# Substitutions in a minibinder against dihydrofolate reductase

The target is a bacterial dihydrofolate reductase.

Target sequence: MRTGIRKVVLGLGISLDGYIARPDGAVDFLSMPKKHSGPLGENYSMGPLFATVDEAIMGRKTYEMGLKMGGGSLPRSNMAMYVFSRSQAPGERGGVTFVNGSPKSFVQKLQTRPGKNIWLMGGGELVREFLKEDLLDEFYIGVVPVLIGEGIPLFPSGFPQREFALLENKTYSKGMIALRYQRMRGNGRRKAK

Starting binder sequence: GPLYKVRMEFDGKSVDKEFEDAAQLFDYIMLLPIFFGDDPETGPKFILDISPEQYAALEKLMKRWASPDLLEKLYKQISV

Computed backbone of the complex, before any changes:
């Protein structure tokens, strides 16, 4: 469907109590060993998400975390990557494209060209902006069966109520659950396949 | 079960990682090149210390979720 509207998909893992990271930015809890015999089945993987996206959007803090993972080296991806930052001049640098201004205008620009879906990688502040402008089309969220008690929320307050239809609720081994939801919009919006 | 062990080499640095299953290792191998490139010469390299059964499990995921072009690049970035 290269001529249809490309979807913006929020794809990430969260703790059961709704956090995407610890207060210091650590995400160790997403890969912690789990002695959970839960429903039999395949192990959780982000493969379904990886197969459907060909561009990524992230906030500055998420980009900085990615740089730390590579020891400060400049990324060079097989997927176009965009970093929203008010403190950086726009343009291509370090394997990504820095953007500023309206997320709505930028997403609309990406949606004028053919491609797979657009991956919103986080963090919570950028997710809030996308929800305020009603730019999220789908969630692909992996829920880790861990309460971490505090952290950076996936959904910080400050956006209108947004309704979603359930696309898939899939259980995985070790107590992981994948939740997929599709945005339900009112009359006058085209529904994507 | 036995852990899936990997050494990741990138930009002159080396990091050892252990994962509980093939899916975690697969996500790691897919995610890091997203940030740091999939060029066999300059991107991350993944040196696997896993059994033939563990490798088969990993390869099943790679074949299931990676496009043919991406799969070819992944084979160049991993080694046993």
């Amino acid at each position: 469907m290269r001529t249809g509207i490309r979807k913006v998909v929020l794809g990430l893992g969260i703790s059961l109590d709704g956090y995407i990271a610890r207060p210091d930015g650590a995400v160790d809890f997403l890969s912690m060993p789990k002695k959970h015999s839960g429903p039999l089945g395949e192990n959780y993987s982000m493969g379904p998400l990886f197969a459907t996206v060909d561009e990524a959007i992230m906030g500055r803090k998420t980009y900085e975390m990615g740089l730390k993972m590579g020891g400060g080296s400049l990324p060079r991806s097989n997927m176009a990557m965009y970093v929203f930052s008010r403190s950086q001049a726009p343009g291509e640098r370090g394997g990504v494209t820095f953007v500023n201004g309206s997320p709505k205008s930028f997403v609309q620009k990406l949606q004028t060209r053919p491609g797979k879906n657009i991956w919103l990688m986080g963090g919570g502040e950028l997710v809030r902006e996308f929800l305020k402008e009603d730019l999220l089309d789908e969630f692909y969220i992996g829920v880790v069966p861990v309460l971490i008690g505090e952290g950076i929320p996936l959904f910080p307050s400050g956006f209108p109520q947004r309704e979603f239809a359930l696309l898939e609720n899939k259980t995985y081994s070790k107590g992981m659950i994948a939740l997929r939801y599709q945005r339900m919009r009112g009359n006058g919006r085209r529904k994507a396949k | 079960g036995p852990l899936y062990k990997v050494r990741m080499e990138f930009d002159g640095k080396s990091v050892d990682k252990e994962f509980e299953d093939a899916a975690q290792l697969f996500d790691y191998i897919m995610l890091l090149p997203i940030f740091f490139g999939d060029d066999p010469e300059t991107g991350p390299k993944f040196i696997l210390d896993i059994s033939p059964e563990q490798y088969a499990a990993l390869e099943k995921l790679m074949k299931r979720w990676a496009s043919p072009d991406l799969l070819e690049k992944l084979y160049k970035q991993i080694s046993v």

All structures here are predicted, and the binding outcomes are computed from them rather than measured.

## 1. Position 38

Q: The binder's Asp38, in a loop, touches and hydrogen-bonds to the target's Asn78. What does serine in place of Asp38 do?

A: Predicted affinity hardly changes, so the starting design remains the current lead. Ser38 keeps the hydrogen bond, suggesting that a small polar group is enough here.

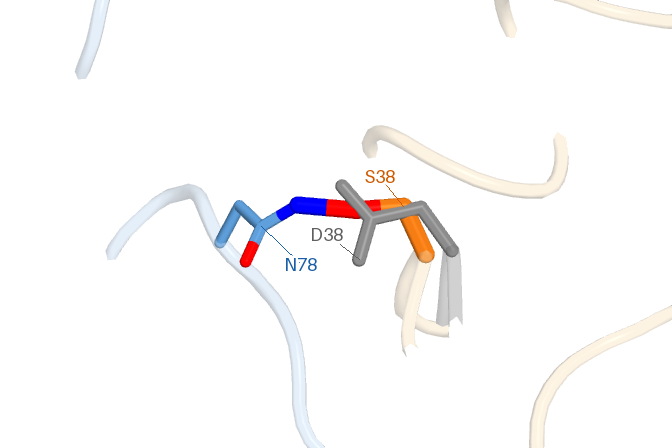
Serine (new side chain, orange) in place of Asp38 (old side chain, gray), with the target's Asn78 in blue. In every panel, a dashed line is a polar contact in that particular model; the text follows the consensus of the predictions, so the two can differ.

## 2. Positions 20 and 27

Q: The binder's loop residue Glu20 touches target Pro33, while Asp27, in its first helix, hydrogen-bonds to target Ser45 and the Met46 backbone. How does a variant fare with tryptophan in place of Glu20 and asparagine in place of Asp27?

A: It ranks worse and is dropped. No reliable binding arrangement emerges. Neutral asparagine may accept those hydrogen bonds less well, but the bulky tryptophan could also be responsible.

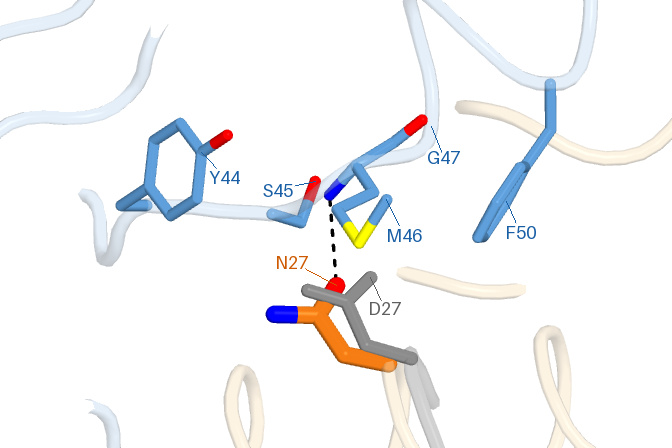
Asparagine in place of Asp27, with target Ser45, Met46 and Phe50.

## 3. Position 13

Q: Lys13, in the binder's second strand, hydrogen-bonds to the backbone of target Gly71. What follows from glutamine in place of Lys13?

A: The predicted effect is neutral, and lysine stays. Gln13 rests against Gly71 without the hydrogen bond, so that bond probably contributes little.

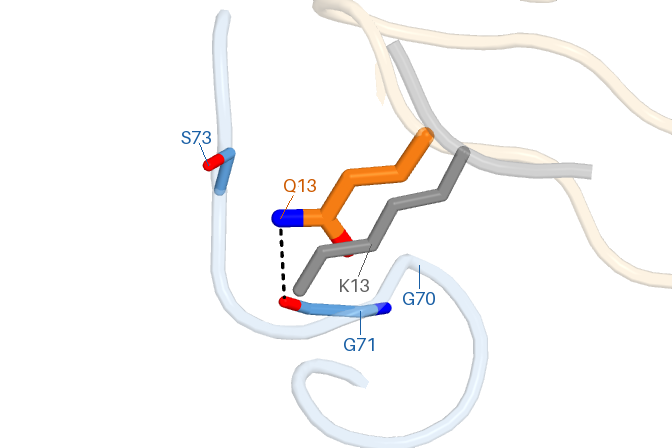
Glutamine in place of Lys13, with target Gly70, Gly71 and Ser73.

## 4. Positions 11 and 65

Q: The binder's loop residue Asp11 hydrogen-bonds to target Ser73, and Trp65, in its second helix, lies against target Gly47 and Pro48. What happens with lysine in place of Asp11 and tyrosine in place of Trp65?

A: The variant ranks about level with the current lead, and neither substitution is kept. Lys11 only grazes Ser73, while Tyr65 offers another aromatic ring to Gly47 and Pro48. Their separate effects cannot be told apart here.

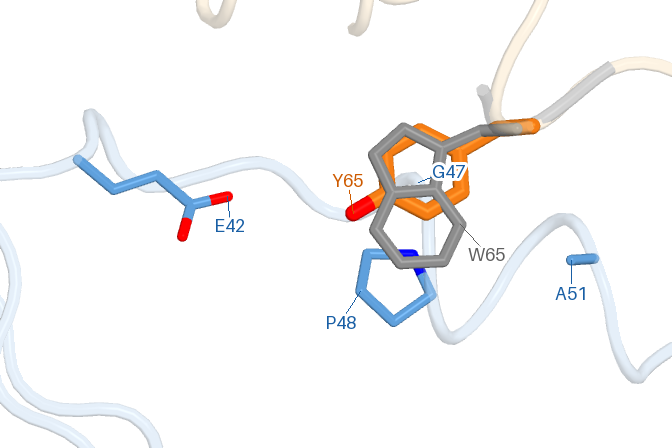
Tyrosine in place of Trp65, with target Gly47 and Pro48.

## 5. Positions 15 and 32

Q: Val15, in the binder's second strand, has no consistent target contact, and Leu32, in its first helix, touches target Met69. What is the effect of phenylalanine in place of Val15 and isoleucine in place of Leu32?

A: Predicted affinity increases, and this variant becomes the current lead. Phe15 reaches target Gly70 and Gly71, Ile32 still meets Met69, and binder Lys13 settles against Gly71. Glycines leave backbone exposed for a flat ring to cover, a plausible source of the gain, although neither substitution is tested alone.

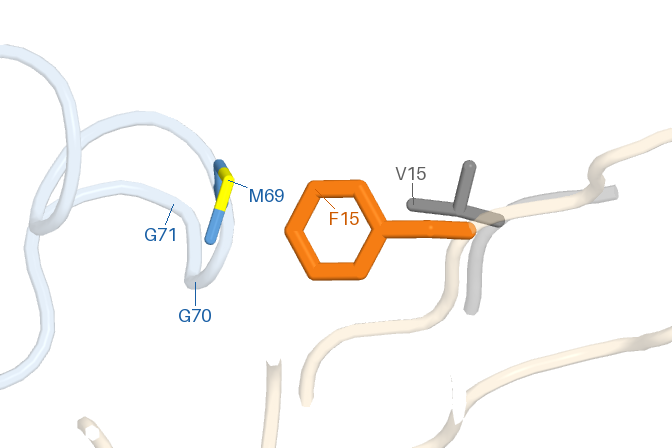
Phenylalanine in place of Val15, with target Met69, Gly70 and Gly71.

## 6. Position 30

Q: Met30, in the binder's first helix, leans on target Phe50. How does phenylalanine in place of Met30 compare?

A: Predicted binding is weaker, so methionine stays. Phe30 still meets Phe50, but binder Lys13 no longer rests on target Gly71, and binder Phe36 trades target Met69 for Ser73. The rigid ring may shift the binder where flexible methionine adapts.

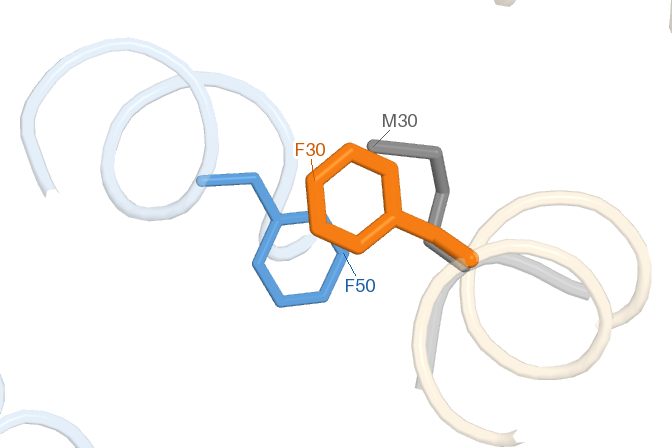
Phenylalanine in place of Met30, with target Phe50.

## 7. Position 35

Q: Phe35, in the binder's first helix, sits among target Met58, Gly66, Met81 and Met121, and its backbone hydrogen-bonds to that of target Arg76. What does methionine in place of Phe35 do?

A: The variant ranks far worse and is set aside. It cannot be placed on the target with confidence. This methionine-rich pocket probably needs a broad aromatic ring, which a slender hydrophobic chain cannot imitate.

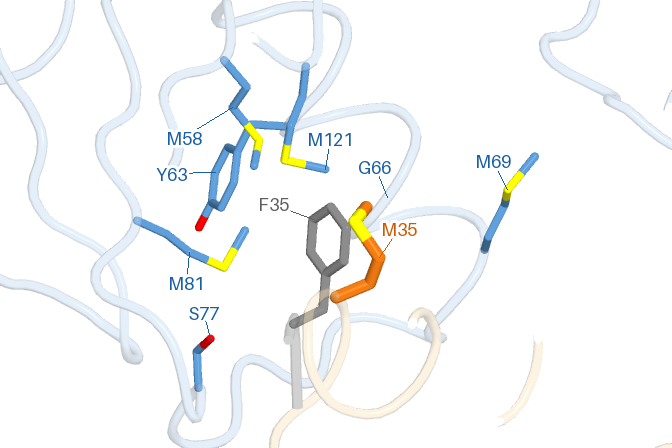
Methionine in place of Phe35, with target Met58, Gly66, Met81 and Met121.

## 8. Position 35

Q: In that same pocket beside target Met58, Gly66, Met81 and Met121, what does tryptophan in place of the binder's Phe35 do?

A: This variant is predicted to bind more tightly and takes over as the current lead. Trp35 contacts target Met58, Tyr63, Gly66, Met69 and Met81, with backbone hydrogen bonds to both Arg76 and Ser77. The larger ring seems to fill the pocket more completely.

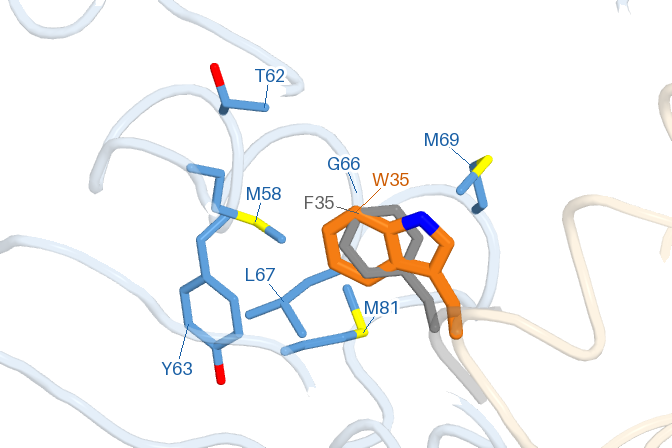
Tryptophan in place of Phe35, with target Met58, Tyr63, Gly66, Met69 and Met81.

## 9. Positions 8 and 15

Q: On the binder's strands, Met8 brushes target Met69, and Phe15 covers target Gly70 and Gly71. What comes of histidine in place of Met8 and lysine in place of Phe15?

A: Predicted affinity decreases sharply, and both are discarded. His8 still brushes Met69, while Lys15 only skims target Lys68, Met69 and Gly71. Binder Lys13 also loses a hydrogen bond to target Ser73. Removing the ring from the glycines is a likely cause, though histidine may contribute.

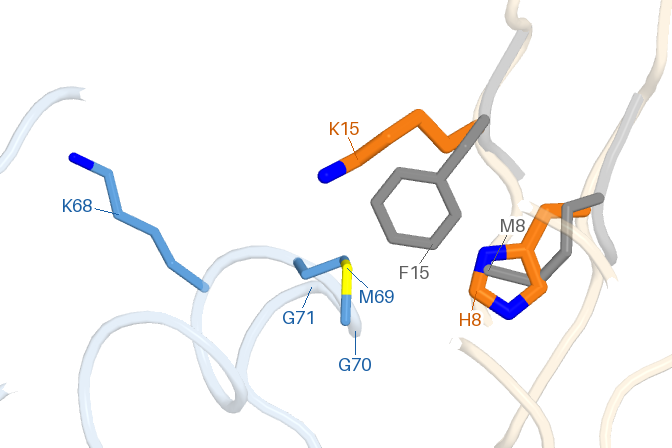
Lysine in place of Phe15 and histidine in place of Met8, with target Lys68 through Gly71.

## 10. Position 66

Q: Ala66, in a binder loop just after Trp65, makes no regular contact with the target. How does valine in place of Ala66 fare?

A: The predicted effect is strongly negative, so alanine stays. Val66 makes no regular contact either. Elsewhere, binder Phe10 and Asp11 lose their hold on target Arg76, even as binder Trp35 gains contacts. Nothing at position 66 explains the result directly; the branched side chain may disturb the binder's own shape.

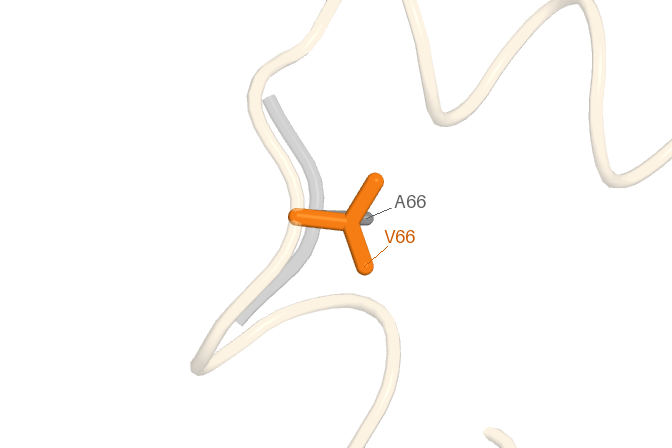
Valine in place of Ala66, with no target residue near enough to show.

## 11. Positions 27 and 36

Q: In the binder's first helix, Asp27 hydrogen-bonds to target Ser45 and Met46, while Phe36 nestles against target Met69, Gly70, Leu74 and Pro75. What happens with lysine in place of Asp27 and leucine in place of Phe36?

A: Predicted binding is much weaker, and the current lead stands. The complex has no dependable modelled arrangement. Lysine reverses the charge and cannot accept aspartate's hydrogen bonds, and leucine offers less surface than phenylalanine, so either could be at fault.

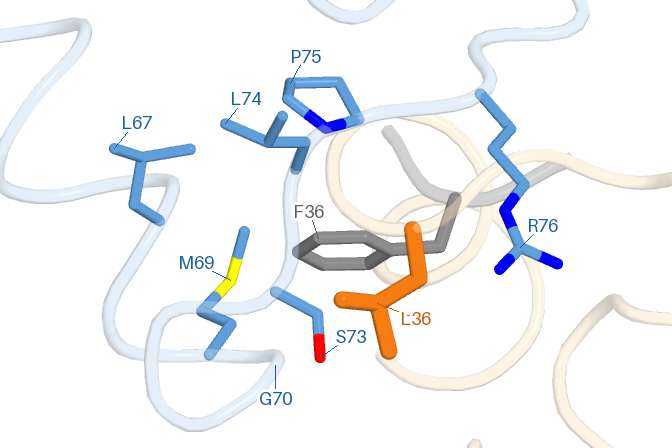
Leucine in place of Phe36, overlaid on the earlier design's pose, with target Met69, Gly70, Leu74 and Pro75.

## 12. Positions 20 and 64

Q: The binder's Glu20 touches target Pro33, hydrogen-bonds to the Lys34 backbone and forms a salt bridge with Lys174. Arg64, in the binder's second helix, pairs with target Glu42 but lies near the like-charged Lys170. What follows from isoleucine in place of Glu20 and proline in place of Arg64?

A: The pair ranks far worse and is not kept. Ile20 touches Pro33 and Lys174 without polar bonds, Pro64 has no lasting target contact, and binder Asp21 loses its own salt bridge to Lys174. Both the lost charge pairs and proline's tendency to break helices may matter.

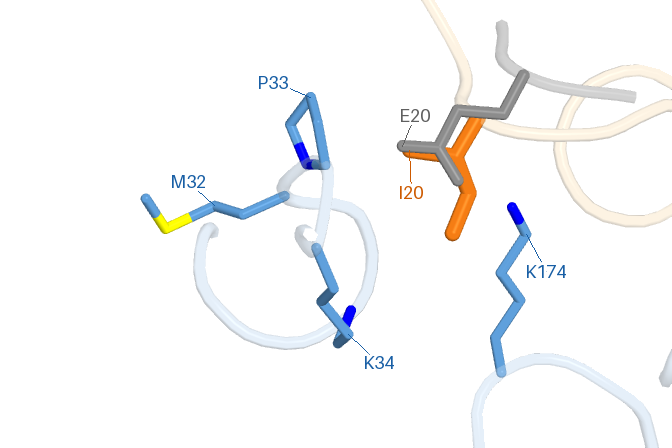
Isoleucine in place of Glu20, with target Pro33, Lys34 and Lys174.

## 13. Position 65

Q: The binder's Trp65 still lies against target Gly47 and Pro48. What does tyrosine in place of Trp65 do by itself?

A: The variant is predicted to bind far more weakly, so tryptophan stays. Tyr65 keeps both partners, so local contacts do not explain the drop. Farther away, binder Phe10 and Asp11 lose contact with target Arg76. The contrast with variant 4, which also carried Lys11 and came from the starting design, suggests that tyrosine's effect depends on the surrounding sequence.

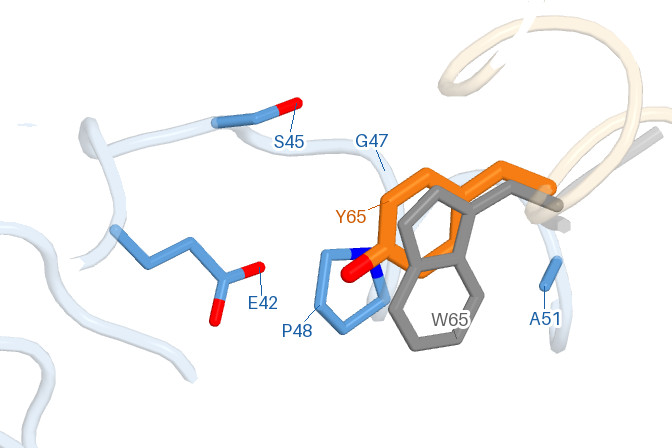
Tyrosine in place of Trp65, with target Glu42, Gly47 and Pro48.

## 14. Positions 33 and 50

Q: Pro33, in the binder's first helix, grazes target Ser77 and Asn78, and the binder's loop residue Ile50 has no consistent target contact. What is the effect of valine in place of Pro33 and valine in place of Ile50?

A: Predicted binding is stronger, making this the current lead. Neither valine engages the target steadily. However, binder Leu31 moves from target Met69 to Phe50, binder Ile34 gains target Trp119, and binder Phe36 gains target Ser73. Removing proline may let the helix seat better, though the two substitutions are not separated.

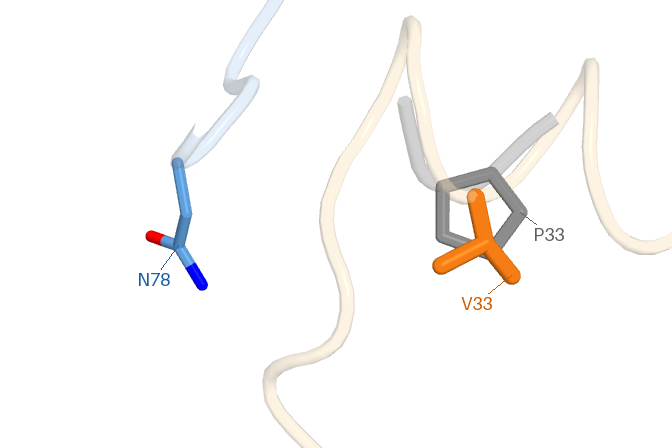
Valine in place of Pro33, with target Asn78.

## 15. Positions 15 and 27

Q: The binder's Phe15 covers target Gly70 and Gly71, while its Asp27 hydrogen-bonds to target Ser45 and Met46 and touches Phe50. What comes of asparagine in place of Phe15 and tryptophan in place of Asp27?

A: Predicted affinity decreases steeply, and neither is adopted. No trustworthy model of the complex results. Losing the ring at 15, or forcing bulk into the polar site at 27, could account for this.

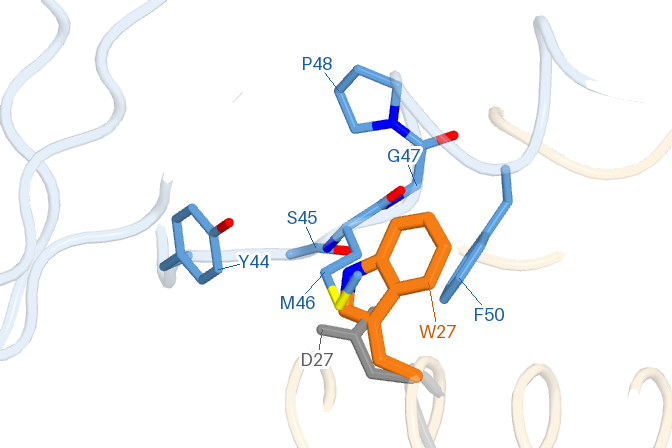
Tryptophan in place of Asp27, overlaid on the earlier design's pose, with target Ser45, Met46 and Phe50.

## What this target wants from a binder

The best design overall is variant 14, which ranks far better than the start and carries Phe15, Ile32, Val33, Trp35 and Val50.

Final binder sequence: GPLYKVRMEFDGKSFDKEFEDAAQLFDYIMLIVIWFGDDPETGPKFILDVSPEQYAALEKLMKRWASPDLLEKLYKQISV

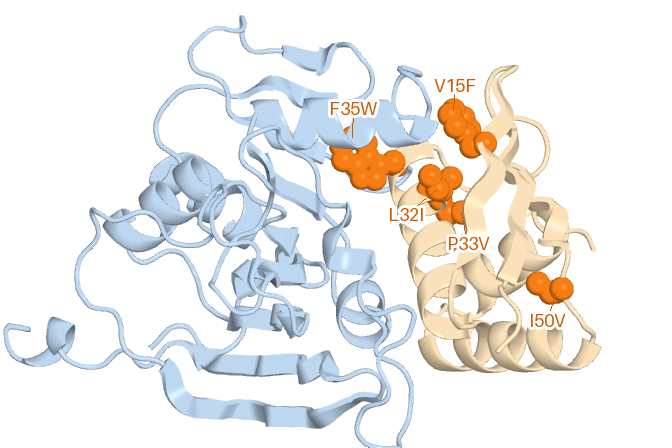
The final complex, with the target pale blue, the binder pale orange and the side chains that differ from the start as orange spheres.

The predictions favor a largely hydrophobic face on the binder's first helix. The clearest preference is at position 35, where the target's methionine-rich pocket suits tryptophan over phenylalanine, and phenylalanine far over methionine. Against target Phe50, flexible Met30 is preferred to phenylalanine. Binder Ile34 and Phe36 extend this face, and Phe15 adds a ring over target Gly70 and Gly71. The support for Phe15, as for replacing Pro33, comes only from paired substitutions.

Around this core, the favored design keeps Asp27 for hydrogen bonds to target Ser45 and Met46, and Trp65 against target Gly47 and Pro48. Its Asp11, Asp21 and Arg64 form salt bridges with target Arg76, Lys174 and Glu42, respectively. Glutamine at binder position 13 and serine at 38 appear tolerated in the starting design.

The predictions argue against replacing the binder's Asp27, making position 15 polar, or removing the charges at 20 and 64, though each was tried only in a double substitution. They also disfavor tyrosine alone at 65 and valine at 66, a position that matters despite having no regular contact with the target.